# Tuning a minibinder against a Micrococcales antitoxin domain

The surface this binder covers is made of two helical stretches and their neighboring loops, with acidic side chains scattered among nonpolar and aromatic ones. It belongs to an antitoxin Xre/MbcA/ParS-like toxin-binding domain-containing protein from Micrococcales.

Target sequence, possibly one domain of the protein: MPVTTWTEAHAETTRMSMHELVRRLNALLGPTLVSTLAGAKDTKAATRWAKPDSGQIGPRFEQNLRFGYTVQQQIVSAENEHVARSWFLASNPLLDFDTPIQAVREGRHREVVRAANAVITDDWAG

Starting minibinder, 91 residues: MSERERRKRRRFERSLDMLIDFLRAALRQGDDEEARALLKILFQQLESGSSAFAHFADRLERVIERSPDASPSVRDFFDERMERYRRRRAQ

A model of the two together, with the target as the first chain:
């Protein structure tokens, strides 16, 4: 997938409320892993963020959540939710054997795009 | 091999073990879509990894062979991906 396609996909997430975006991430990964993906130390953070009356989400967490949701959307669109879930959970050689969840948490977004493109194109040879 | 490299190897092996456990569960439940998704990720990871992890491909073969509930769709997908894996290892 070209970089501009990922940029457009990310921009589309701005039309969704953060609580709905988090709710959709929670449906795929569960709130414990979504909290981790966001960079939160509190594993219950994503449970709170999914509620319509939740307070503001910190900018760093919001950035990671929007990015994580963008990745979820791209993989689900190209494959399905089963592939997306398994991909997020697995140690990935393209991410120096970190999971995509950990890589998003660390802000390694360009690396995650490359790894996601590998599953979308079904080509790990580089 | 450095201790850092050893930790990465163990992390990857544990991840493969986890995915294989999920695969066994999907096969027992007859969840073909989940089983094919897990096989897709497993083979992509094995193809990205070094030959040191090739024994996981042999283990996957045994898992499929020992799963009487694996549908023809899942078995055909496994056969296709195993052939691709072997071909890519030979290059």
């Amino acid at each position: 997938m070209p970089v501009t396609t990922w940029t457009e996909a990310h921009a589309e997430t701005t039309r969704m409320s953060m609580h709905e975006l988090v709710r959709r991430l929670n449906a795929l990964l569960g709130p414990t892993l979504v909290s981790t993906l966001a960079g939160a130390k509190d594993t219950k953070a994503a449970t709170r963020w999914a509620k319509p009356d939740s307070g503001q989400i910190g900018p760093r967490f919001e950035q990671n959540l929007r990015f994580g949701y963008t990745v979820q959307q791209q993989i689900v669109s190209a494959e399905n939710e089963h592939v997306a879930r398994s991909w997020f959970l697995a140690s990935n050689p393209l991410l120096d054997f970190d999971t995509p969840i950990q890589a998003v948490r660390e802000g390694r977004h360009r690396e995650v795009v490359r790894a996601a493109n590998a599953v979308i194109t079904d080509d790990w040879a580089g | 091999m450095s201790e850092r490299e050893r930790r990465k190897r163990r992390r990857f092996e544990r991840s493969l073990d986890m995915l294989i456990d999920f695969l066994r569960a999907a096969l027992r439940q007859g969840d073909d879509e989940e089983a094919r998704a897990l096989l897709k990720i497993l083979f992509q990871q094995l193809e990205s990894g070094s030959s040191a992890f090739a024994h996981f491909a042999d283990r996957l073969e045994r898992v499929i062979e020992r799963s009487p509930d694996a549908s023809p769709s899942v078995r055909d997908f496994f056969d296709e991906r195993m052939e691709r894996y072997r071909r890519r290892r030979a290059q």

Every structure here is predicted, and every verdict on binding comes from scoring those modelled interfaces, not from measurement. Each round makes one or two replacements in the parent, the best binder so far.

## Round 1: R11K and I41V

Problem: In binder helix 1, R11 forms a salt bridge with target D98. In helix 2, I41 rests against target S86 and W87. What do R11K and I41V do together?

Solution: The pair ranks better and becomes the parent. K11 keeps the salt bridge, while V41 touches target S86 but no longer W87. The smaller valine may fit more easily against the target helix, though neither replacement can be credited alone.

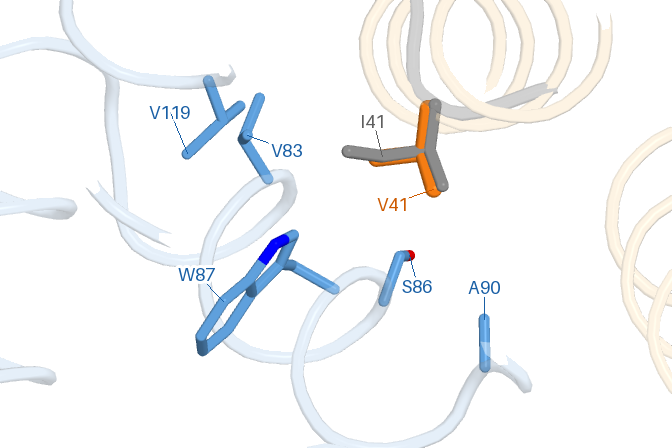
I41V near target V83, S86 and W87, with the old side chain gray, the new one orange and target residues blue. Only one of the repeated predictions is pictured each time, with dashes for its possible hydrogen bonds; the text follows the consensus of the predictions, so the two can differ.

## Round 2: E34L

Problem: E34, in binder helix 2, lies against target H82, hydrogen-bonds to it and forms a salt bridge with target R85. How does E34L fare?

Solution: The predicted effect is positive, and L34 is carried forward. Leucine gives up both polar links but stays against target H82, suggesting that a nonpolar contact suits this ring. Binder Q44 also shifts its hydrogen bond from target D122 to the backbone of A118.

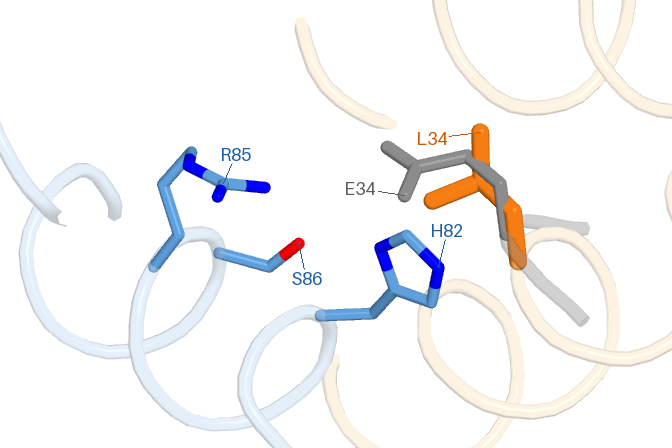
E34L beside target H82, R85 and S86.

## Round 3: K8Q and E47Q

Problem: K8, in binder helix 1, lies along target D96 and F97, forming a salt bridge with D96. In helix 2, E47 sits near the similarly negative target D122. What follows from K8Q with E47Q?

Solution: The variant comes out far behind in the prediction. Q8 still touches target F97 but offers D96 only a hydrogen bond, and Q47 makes no lasting contact. Losing the salt bridge is a plausible cause, although the two effects cannot be separated.

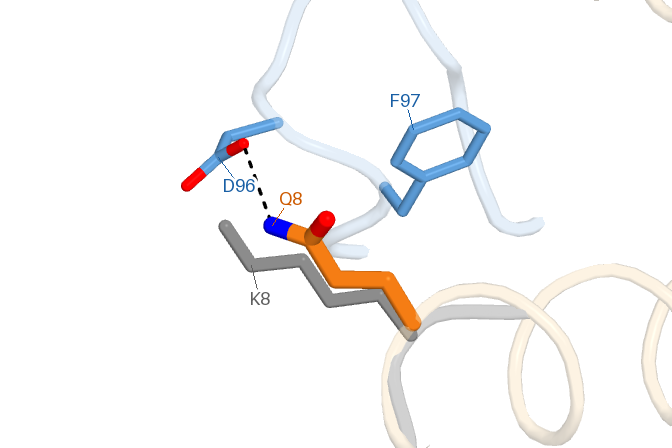
K8Q next to target D96 and F97.

## Round 4: A37L and S48M

Problem: Along binder helix 2, A37 nestles against target H82 and V83, and S48 meets target P93. What happens with A37L and S48M?

Solution: This design is far inferior by the score, and the parent stays. The prediction cannot place the binder reliably, so there are no new contacts to read. One or both larger side chains may crowd the interface.

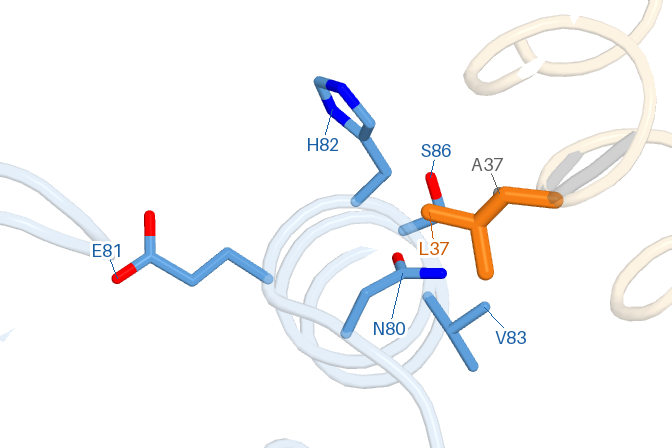
A37L near target H82, V83 and S86, with the variant laid onto the parent's pose.

## Round 5: L34F

Problem: Binder L34 leans on target H82. How does the aromatic replacement L34F compare?

Solution: It ranks far worse, so leucine remains. F34 still meets target H82, but binder K40 loses its salt bridge to target D123, and binder Q44 its hydrogen bond to target A118. The bulky ring may nudge helix 2 out of position.

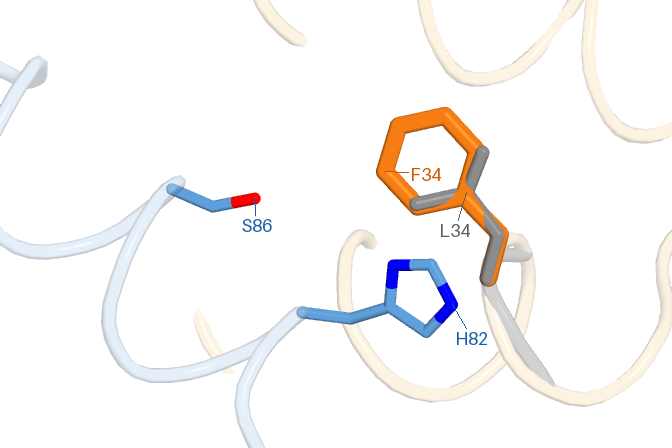
L34F alongside target H82 and S86.

## Round 6: K8I and E33Q

Problem: Binder K8 pairs with target D96 and touches F97, while E33, in binder helix 2, contacts target H82. What is the effect of K8I plus E33Q?

Solution: The predicted effect is strongly negative, and neither is kept. The binder's placement becomes uncertain. Isoleucine cannot form a salt bridge, which may contribute, but the blame cannot be assigned to either replacement.

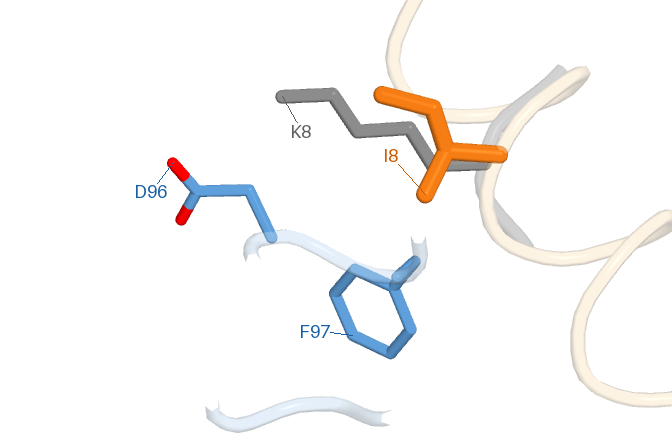
K8I with target D96 and F97.

## Round 7: F12L and E33D

Problem: F12, in binder helix 1, sits against target loop residues S91, P93 and F97. Binder E33 touches target H82. Where do F12L and E33D leave the design?

Solution: It underperforms badly in silico and is dropped. No dependable arrangement of the complex emerges. Leucine may cover the loop less fully than phenylalanine, or aspartate may fall short of the histidine.

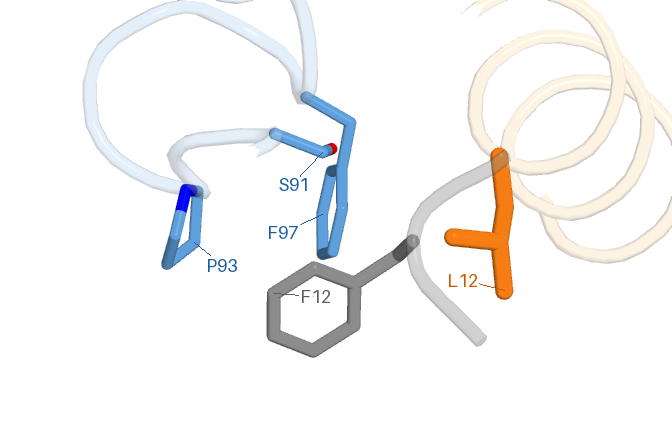
F12L among target S91, P93 and F97.

## Round 8: K8H

Problem: Binder K8 offers its charge to target D96 and its long stem to both D96 and F97. What does K8H do alone?

Solution: It ranks far worse, and lysine stays. H8 keeps contact with target F97 but loses D96. Histidine is shorter and mostly uncharged at neutral pH, so this isolated replacement suggests that reach and charge matter here.

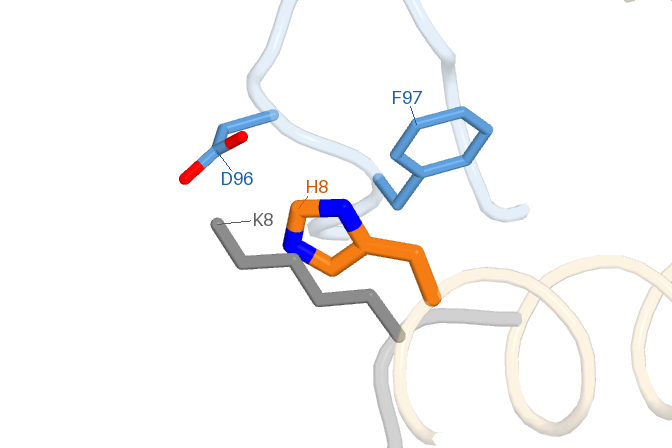
K8H beside target D96 and F97.

## Round 9: K8R and E47R

Problem: Binder K8 faces an opposite charge in target D96, whereas binder E47 faces a like charge in target D122. How do K8R and E47R perform?

Solution: They come out far behind in the prediction and are discarded. R8 preserves lysine's contacts, and R47 reaches target W124 and the backbone of D123. However, binder K40 and R81 both lose salt bridges to target D123. R47 may disturb that network, though a cost from R8 cannot be excluded.

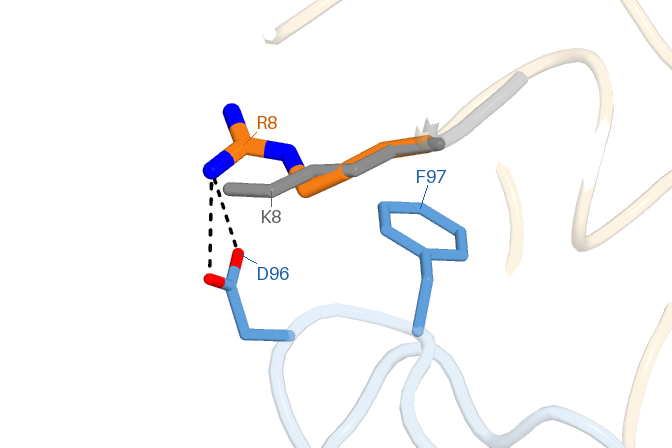
K8R near target D96 and F97.

## Round 10: V41L

Problem: In the current parent, V41 fits against target V83 and S86. What comes of V41L?

Solution: The variant is far inferior by the score, so valine remains. L41 touches target S86 and W87, and binder helix 1 gains contacts. Yet binder A37 loses target H82 and V83, and binder K40 loses target D123. Extra bulk probably lifts this part of helix 2, consistent with round 1.

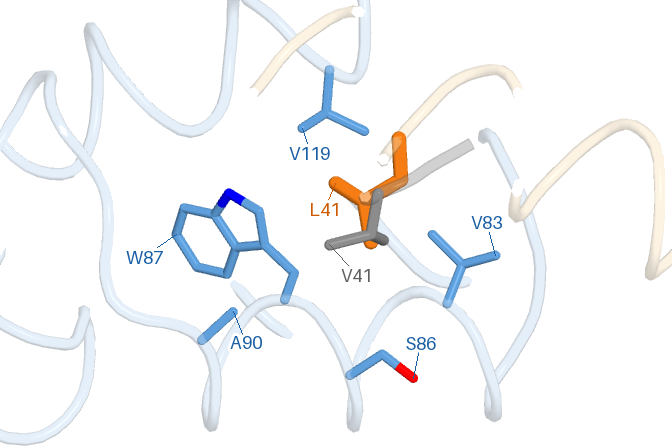
V41L amid target V83, S86 and W87.

## Round 11: E33A

Problem: Binder E33 rests against target H82. How does the design respond to E33A?

Solution: It underperforms in silico, and the parent stands. A33 only grazes target H82, so a longer side chain seems useful for reaching that ring.

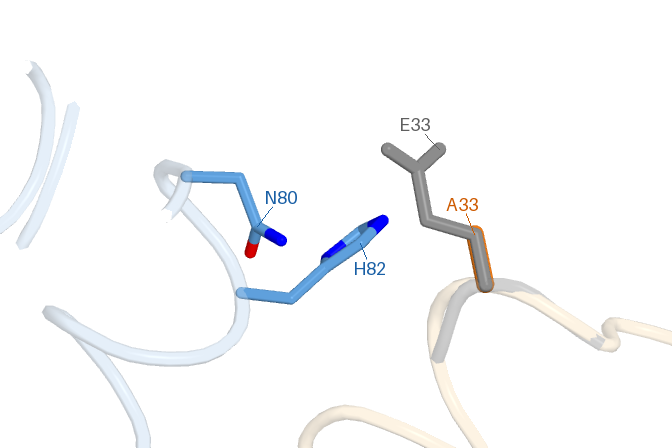
E33A next to target N80 and H82.

## Round 12: L19F and Q45N

Problem: L19, in binder helix 1, touches target A90, and Q45, in helix 2, touches target N92. What do L19F and Q45N bring?

Solution: The pair outperforms the parent in silico and takes its place. F19 spreads across target S86, L89 and A90, while binder M18 loses contact with L89. N45 hydrogen-bonds to the backbone of target S91 and meets P93. Broader nonpolar coverage, the hydrogen bond or both could explain the gain.

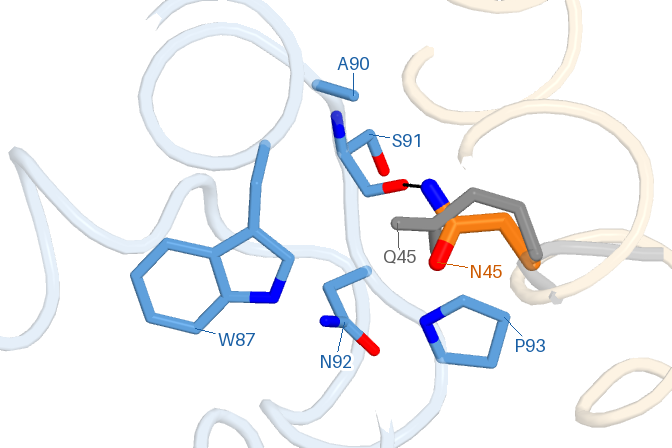
Q45N by target S91, N92 and P93.

## Round 13: E33Q and E47I

Problem: Binder E33 now only brushes target N80 and H82, and binder E47 remains near target D122. What results from E33Q with E47I?

Solution: The design ranks about level, and the parent is retained. Q33 contacts target H82, and I47 contacts target W124. The like-charge pairing disappears, but so do the salt bridges from binder K40 and R81 to target D123. Gains and losses may cancel.

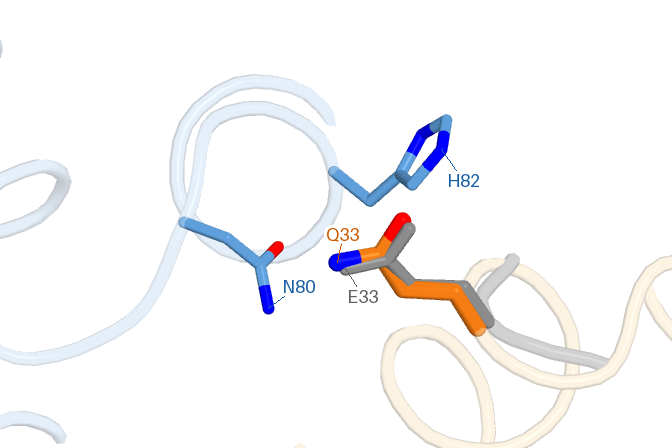
E33Q with target N80 and H82.

## Round 14: K11Q and F19I

Problem: Binder K11 forms a salt bridge with target D98, and binder F19 covers target S86, L89 and A90. How do K11Q and F19I fare?

Solution: The predicted effect is strongly negative, so both are dropped. Q11 loses the salt bridge and merely skims target S91 and F97, while I19 hardly reaches target A90. Either loss could loosen the modelled hold of helix 1.

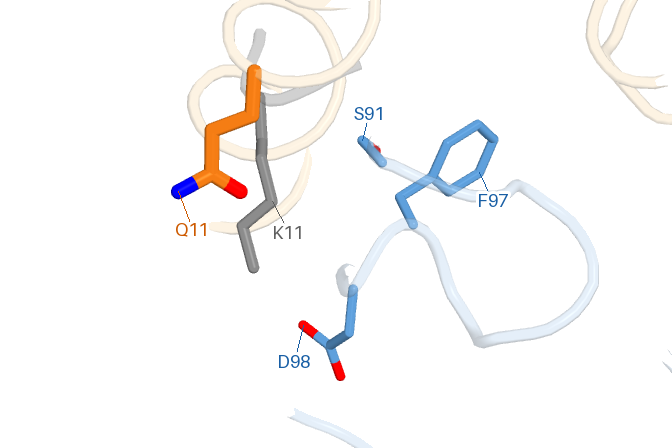
K11Q near target S91, F97 and D98.

## Round 15: R88N

Problem: R88, in binder helix 4, hydrogen-bonds to the backbone of target G126. What does R88N do?

Solution: The prediction is essentially a tie, and the parent stays. N88 has no persistent contact with the target, suggesting that this bond to the end of the target chain contributes little.

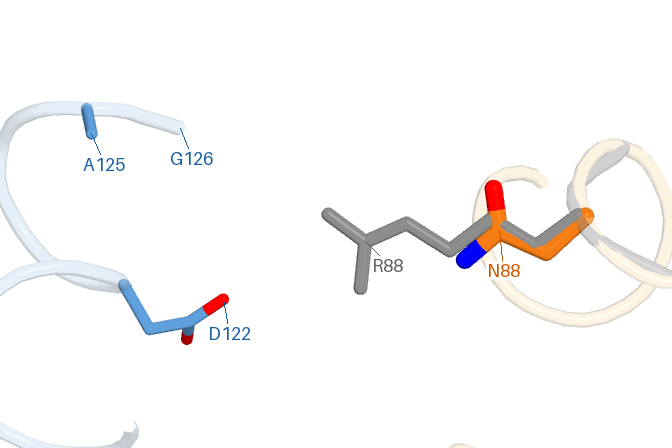
R88N beside target D122, A125 and G126.

## Round 16: S48T and R88A

Problem: Binder S48 lies against target P93 and L94, and binder R88 reaches the backbone of target G126. How do S48T and R88A compare with the parent?

Solution: They are about equal by the score and are not adopted. T48 keeps serine's contacts, while A88 loses the hydrogen bond. Position 48 appears to have room for an added methyl group, and R88 again looks dispensable.

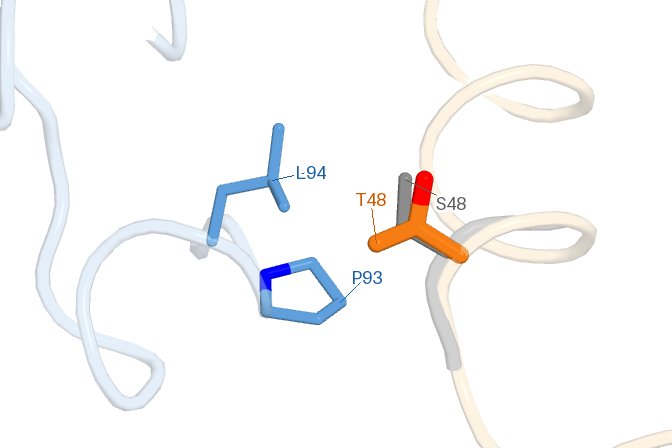
S48T alongside target P93 and L94.

## What this target wants

The best design is the parent from round 12, carrying R11K, L19F, E34L, I41V and Q45N. It ranks far better than the start, and its interface is predicted with confidence.

Final sequence: MSERERRKRRKFERSLDMFIDFLRAALRQGDDELARALLKVLFQNLESGSSAFAHFADRLERVIERSPDASPSVRDFFDERMERYRRRRAQ

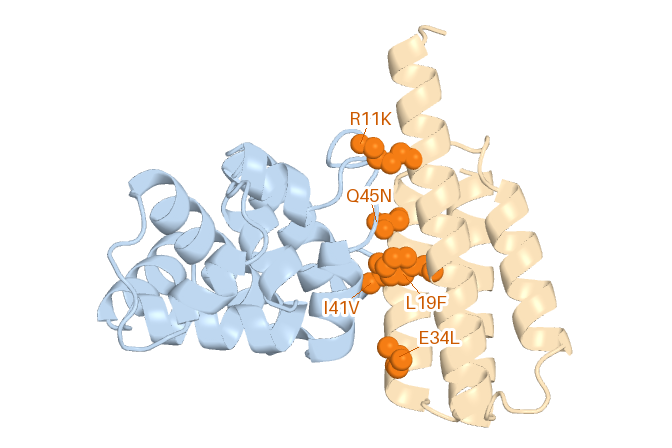
The final complex, with the target pale blue, the binder pale orange and side chains that differ from the start as orange spheres.

On binder helix 1, the predictions favor lysines at 8 and 11, facing target D96 and D98, and phenylalanines at 12 and 19, covering the target's P93 and F97 loop and its patch from S86 to A90. The evidence is most direct for K8, since the others change only in pairs.

On helix 2, they favor a close fit of modest side chains: leucine at 34 against target H82, valine at 41 against target S86 and W87, and probably small residues at 37 and 48. Position 33 seems to suit the length of glutamate or glutamine. In the best model, binder Q44 and N45 hydrogen-bond to the target backbone, while binder K40, R81 and R84 pair with the acidic group of target E79, D122 and D123. None of these five positions is tested alone.

The predictions disfavor adding bulk at binder positions 34 and 41, trimming 33 to alanine and removing the charge at 8. Position 88 is more forgiving. New contacts alone do not ensure a better rank, so check what each replacement costs the rest of the interface.